Biochemist: A tyrosine, the first of two in a row on one strand, marks this site on an archaeal HEPN domain-containing protein.

The target sequence is: MVRSYVKVYGPPVLKAIKALEGVAVEMSKAVDLKFSHKCIPFPRHLQSDTRDFEQYLQNMKRTYVDCYEPVKIISEATQMLGEHDFFFEWSEEPSLEQLETLIEKIDDALKSLGCYYTITTK

The starting minibinder is: SNEREILRLRNRVARGLRAYAERDDAGAADRAIRRLGRRFGVRDEDTISKFEDKRIVIFFRKDGVFESASIDLKGADFDMVAFKITEAAARFQ

In silico complex, binder last:
Amino acid sequence: MVRSYVKVYGPPVLKAIKALEGVAVEMSKAVDLKFSHKCIPFPRHLQSDTRDFEQYLQNMKRTYVDCYEPVKIISEATQMLGEHDFFFEWSEEPSLEQLETLIEKIDDALKSLGCYYTITTK
Amino acid sequence: SNEREILRLRNRVARGLRAYAERDDAGAADRAIRRLGRRFGVRDEDTISKFEDKRIVIFFRKDGVFESASIDLKGADFDMVAFKITEAAARFQ
């Protein structure tokens, strides 16, 4: 598997992360793609925060059209984020054309925010 | 001396981005970005810049890794943008 790691620079990073989440939800309908980001409240222990993660999943169902099973498109490899804010996880190595399409969708989703971003695909 | 060379390259990128944004001179931006990529071992055929509506999309490719940036230059701080592009290329150090 290959991941496209996003680092966001500029105005509100949290709004950008939410916009990137919407891109991932839409792209997952056409390609085998998962995502993760630094704001997902993953359960960390047997007794921890399963309520927070369940609330996050329910919020995705309310927010995104036809998002019935959001857990299926969330990658649990959040430790791979490092200094990045968000990653897309491809089941197979993406082509240049797929990366261009991803960037076009990200640009459209972020156009009102005025932020910069970089993507590392490896 | 490495820091001075990188700063000179970054300043050339900033000037090239300004030339594109203000005079539609994408060639100036493209040349500066390729020169920056070369400093970090990215061949010219592996440095891809696309220009549309005062937006630039850049790919640097090396050793199976893509470093990419997309920037809206309308109202941009060209020095800050050049710094971010340089950071992307520098990941190949």

How do they meet?

Structural biologist: The binder's third strand pairs with a target strand, its first two strands face a target helix, and its third helix lies over the target's sheet. All structures and effects here come from computation, not experiment.

Biochemist: Each round is compared with the incumbent, the best design so far. What does D77P do?

Structural biologist: It scores below the starting design. Neither residue in this binder loop keeps a lasting hold on the target, so contacts don't explain the drop.

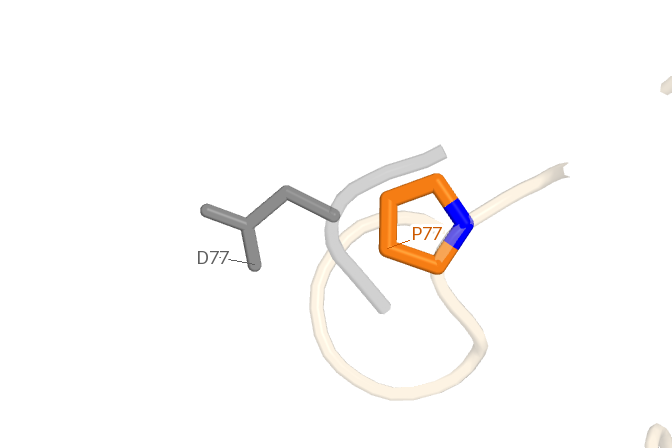
D77P is shown with the old side chain gray and the new one orange; target residues, blue in other close-ups, are too distant to appear. Throughout, dashed lines are the polar contacts of just the one model drawn; the description keeps to bonds found in a majority of the models.

Biochemist: And S68A, in the third strand?

Structural biologist: It is predicted to impair binding greatly. Both residues make the same backbone hydrogen bond with target I119. The hydroxyl apparently matters, but the contacts don't reveal why.

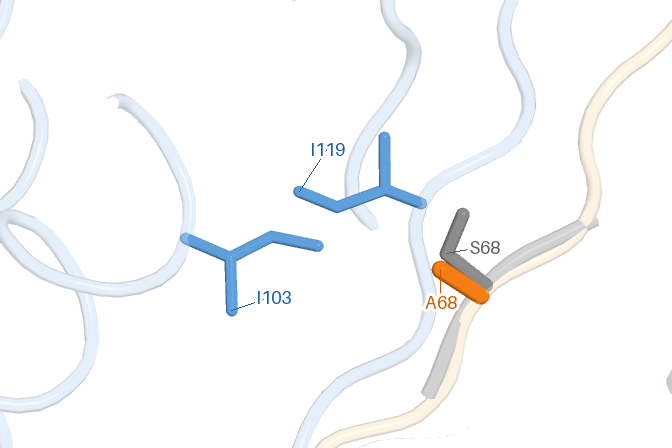
S68A is shown with target I103 and I119.

Biochemist: What about F59V, in the second strand?

Structural biologist: That scores far below the incumbent. Binder F59 rests against L96, E100 and I103 on the target helix, whereas valine yields no reliable model of the complex. It is probably too short to fill that space.

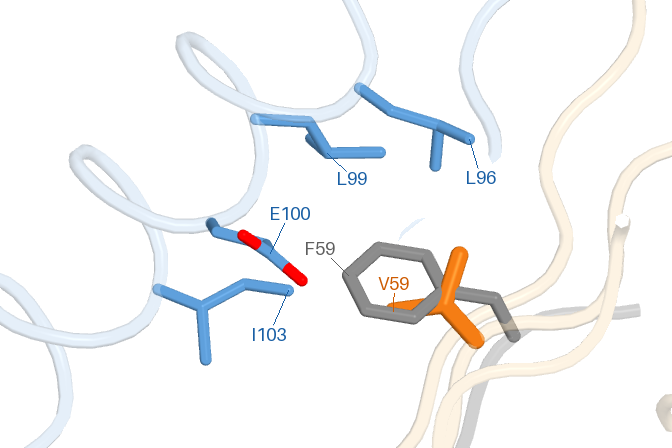
F59V appears beside target L96, L99, E100 and I103.

Biochemist: How does V65Y fare?

Structural biologist: Far below the incumbent. Binder V65, on the third strand, lies against target K122. With tyrosine the binder cannot be placed with confidence, perhaps because the ring crowds the paired strands.

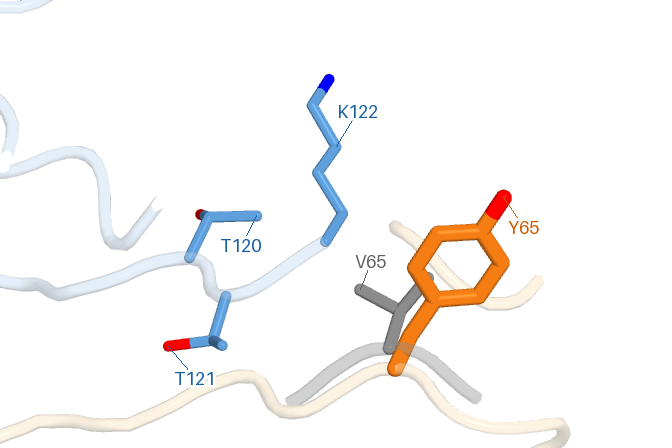
V65Y is drawn with target T120, T121 and K122.

Biochemist: What happens with F59N?

Structural biologist: The substitution is predicted to impair binding. Asparagine only grazes target L96, E100 and I103, and a small polar amide likely covers this greasy patch poorly. Binder I48 gains target L96, but binder S70 and K84 lose target Y117 and Y9, respectively.

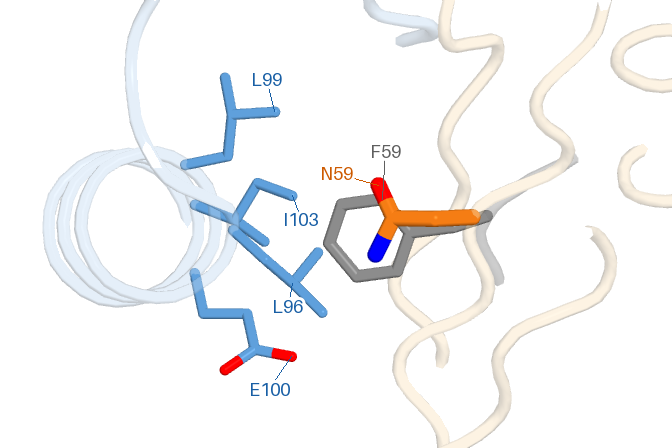
F59N is shown facing target L96, L99, E100 and I103.

Biochemist: And S70T, along the third strand?

Structural biologist: It scores far below the incumbent. Binder S70 hydrogen-bonds to target D107 and touches target Y117. Threonine retains a hydroxyl, yet gives no dependable arrangement. Branching so near the backbone may fit badly here.

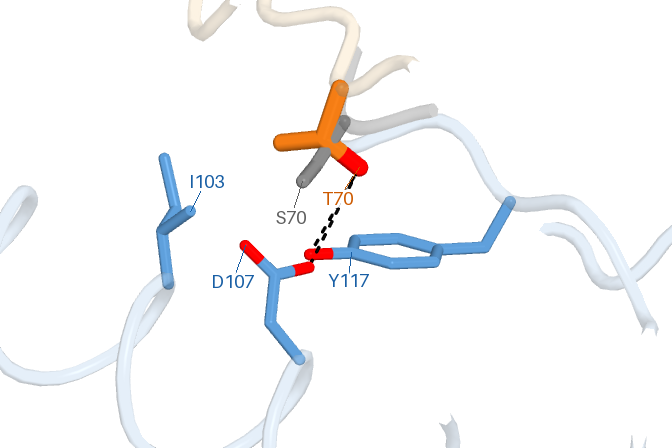
S70T appears with target I103, D107 and Y117.

Biochemist: What does F59M do?

Structural biologist: It is predicted to impair binding severely. Methionine keeps target L96 and I103 and trades E100 for L99, while binder I48 gains target L96 and binder F66 settles against target T121. Those contacts don't explain the loss, though a rigid ring may fit better than a flexible chain.

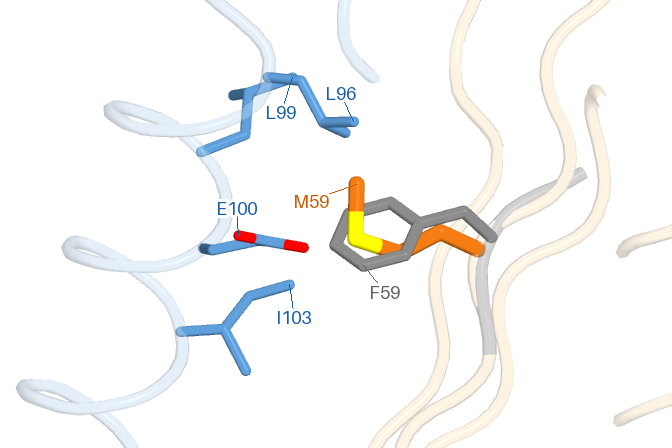
F59M is drawn against target L96, L99, E100 and I103.

Biochemist: How about K50R, in the first strand?

Structural biologist: It scores level with the incumbent, so lysine stays. Both residues form a salt bridge with target E100, suggesting that either positive group serves.

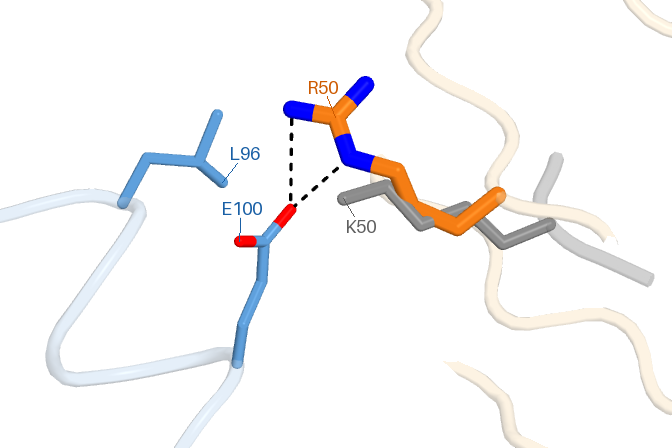
K50R is shown with target L96 and E100.

Biochemist: And R55F, in the second strand?

Structural biologist: That round scores far below the incumbent. Phenylalanine still touches target D107 but cannot form arginine's salt bridge, the likely cause. Elsewhere, binder I48 gains target L96, binder S70 swaps packing for a hydrogen bond at target Y117, and binder K84 loses target Y9.

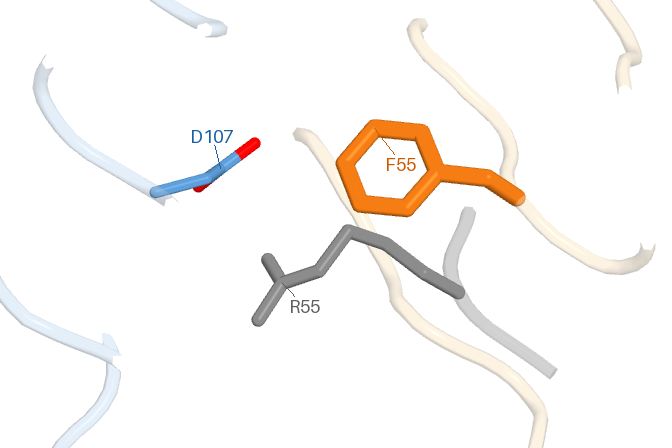
R55F appears beside target D107.

Biochemist: What comes of A69M, in the third strand?

Structural biologist: It is predicted to improve binding and is carried forward. Alanine only brushes target Y117 and T118, while methionine lies against T118, presumably thanks to its reach. Binder F66 also gains packing against target T121.

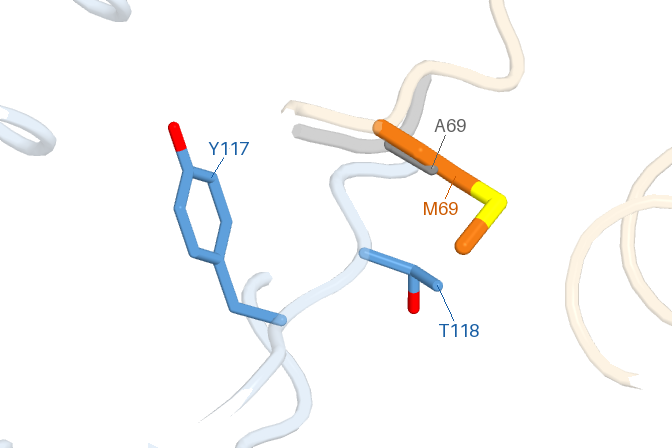
A69M is drawn with target Y117 and T118.

Biochemist: And E67D, on the same strand?

Structural biologist: It scores far below the new incumbent. Binder E67 leans on target T120 and hydrogen-bonds to it, but aspartate leaves the binder's placement uncertain. The charge is unchanged, so length probably matters.

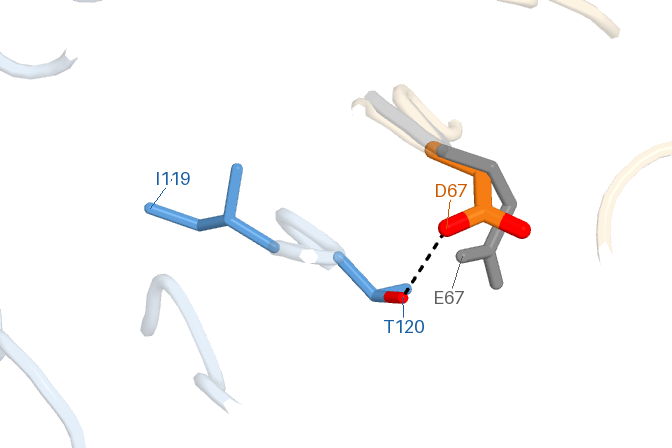
E67D is shown beside target I119 and T120.

Biochemist: What about its neighbour, with F66T?

Structural biologist: This scores above the incumbent and replaces it. The backbone hydrogen bond with target T121 survives, although the ring's packing against target L99 and T121 goes. Binder F59 also loses target L99, and binder S70 loses target Y117. Lost contacts don't explain a gain, but threonine's beta-branched shape may favor the strand.

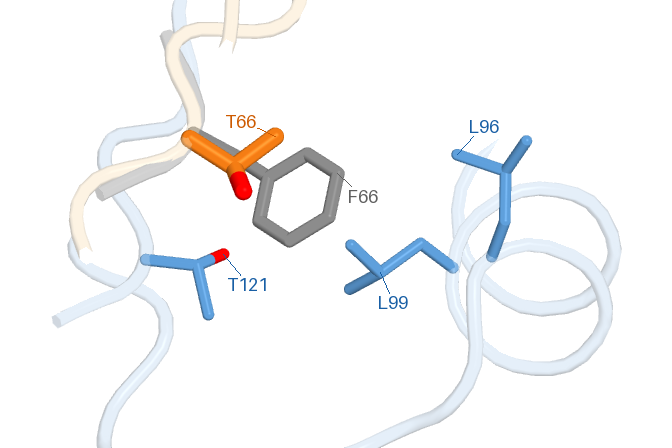
F66T appears with target L96, L99 and T121.

Biochemist: How does F59Y compare?

Structural biologist: It is predicted to impair binding. Tyrosine keeps target L96 and I103 but loses E100. Its hydroxyl may shift how the ring sits on the helix.

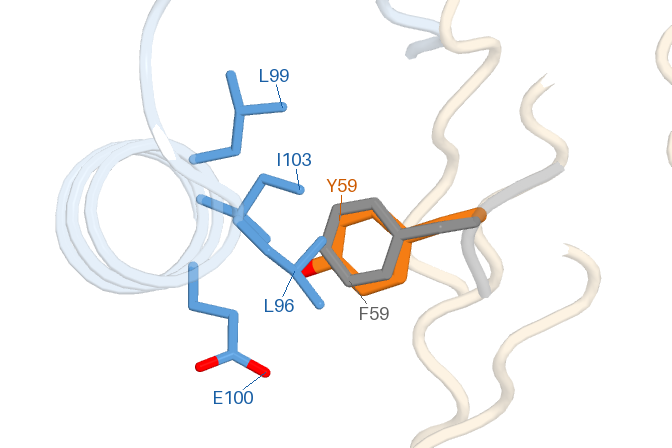
F59Y is drawn facing target L96, L99, E100 and I103.

Biochemist: And S70L?

Structural biologist: It scores about the same, so serine stays. Leucine exchanges the hydrogen bond to target D107 for packing against target I103, E104 and D107. Binder R55 loses its salt bridge, while binder V57 and F59 leave target I103 and gain target E100 and L99, respectively. Gains and losses may cancel, and size alone evidently cannot explain S70T.

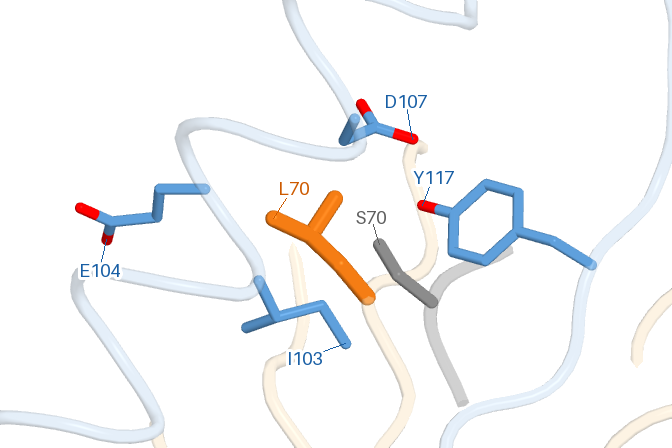
S70L is shown with target I103, E104, D107 and Y117.

Biochemist: What does K84V do, in the third helix?

Structural biologist: It is predicted to improve binding, and joins A69M/F66T in the incumbent. Lysine touches target Y116, whereas valine meets both Y9 and Y116. Binder M80 gains both tyrosines and binder I71 gains Y116, although binder I48 and V57 lose target L96 and I103, respectively. A compact nonpolar residue plausibly lets the helix settle onto the rings.

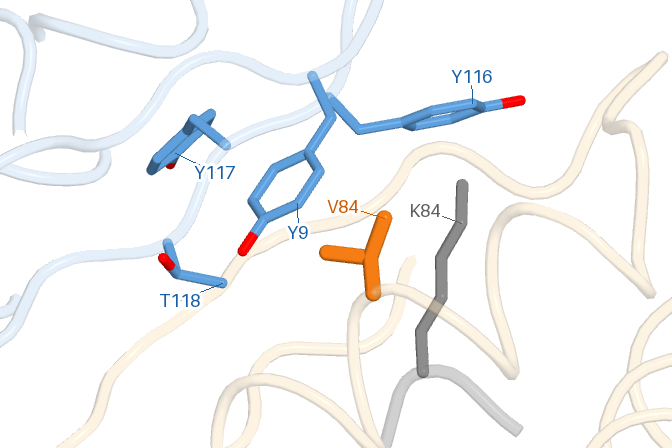
K84V appears among target Y9, Y116, Y117 and T118.

Biochemist: How about E67P?

Structural biologist: That substitution scores below the incumbent. Proline loses the hydrogen bond to target T120 and hardly reaches it or I119. Binder S68 gains a hydrogen bond to the target I119 backbone, and binder R91 meets target T120, apparently without compensating. Proline may also strain the strand.

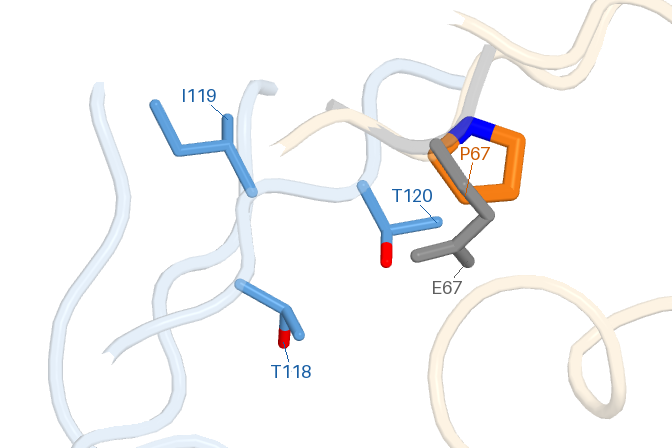
E67P is drawn with target T118, I119 and T120.

Biochemist: And G64N, in a binder loop?

Structural biologist: Predicted binding is essentially unchanged, and glycine stays. Both residues merely skim target T121 and K122, so the amide seems to add little.

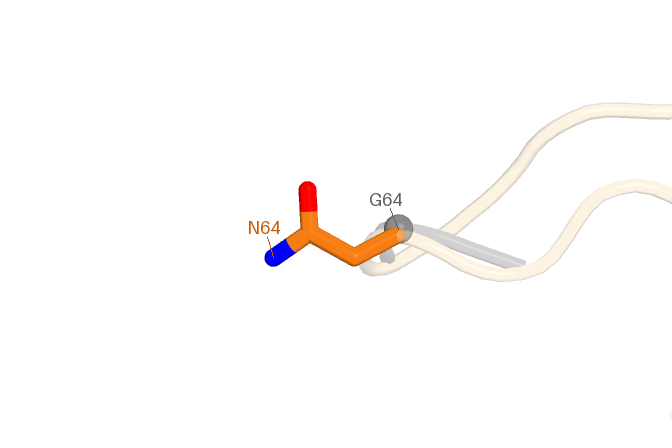
G64N is shown with no target residue near enough to draw.

Biochemist: What happens with T66I?

Structural biologist: It scores on a par with the incumbent, which keeps threonine. In this background both residues touch target L99 and share the backbone hydrogen bond with target T121. Both are beta-branched, so shape may matter more than the hydroxyl.

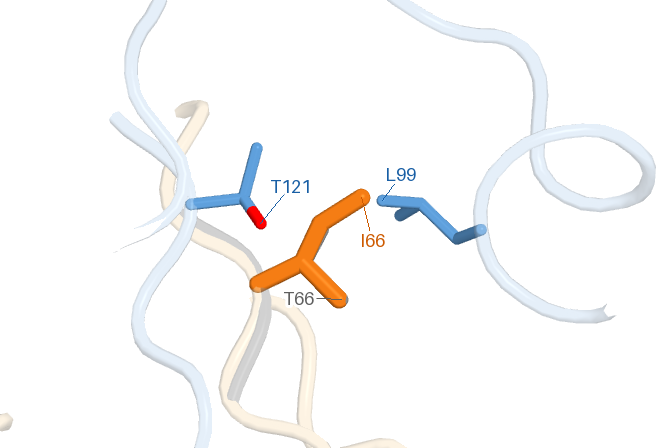
T66I appears beside target L99 and T121.

Biochemist: Which design comes out best overall?

Structural biologist: A69M/F66T/K84V, which scores far above the start and has a confidently predicted interface.

Its sequence is: SNEREILRLRNRVARGLRAYAERDDAGAADRAIRRLGRRFGVRDEDTISKFEDKRIVIFFRKDGVTESMSIDLKGADFDMVAFVITEAAARFQ

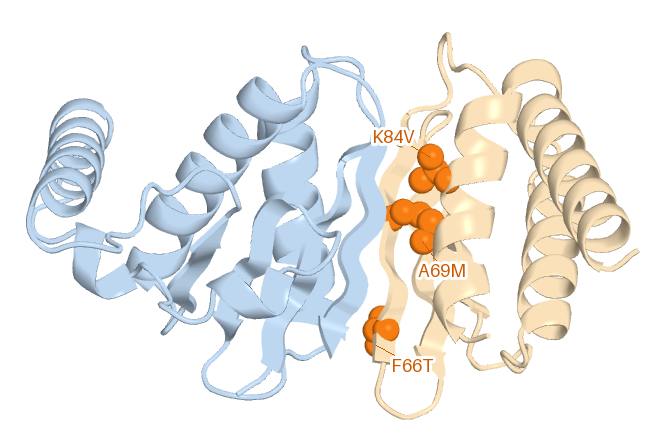
The whole complex shows the target in pale blue and the binder in pale orange, with the A69M/F66T/K84V side chains as orange spheres.

Biochemist: So what does this target want from a binder?

Structural biologist: The predictions favor a strand whose backbone pairs with target I119 and T121. Along it, the binder does best with valine at 65, threonine or isoleucine at 66, glutamate at 67 for target T120, serine at 68, methionine at 69, and serine or leucine at 70.

Against the target helix, they favor phenylalanine at binder 59 over every replacement tried, with positive side chains at binder 50 and 55 for target E100 and D107. Over target Y9 and Y116, they prefer nonpolar valine to lysine at binder 84.

They argue against aromatic rings at binder 55 and 65, proline at 67 and 77, and the seemingly mild substitutions E67D, S68A and S70T.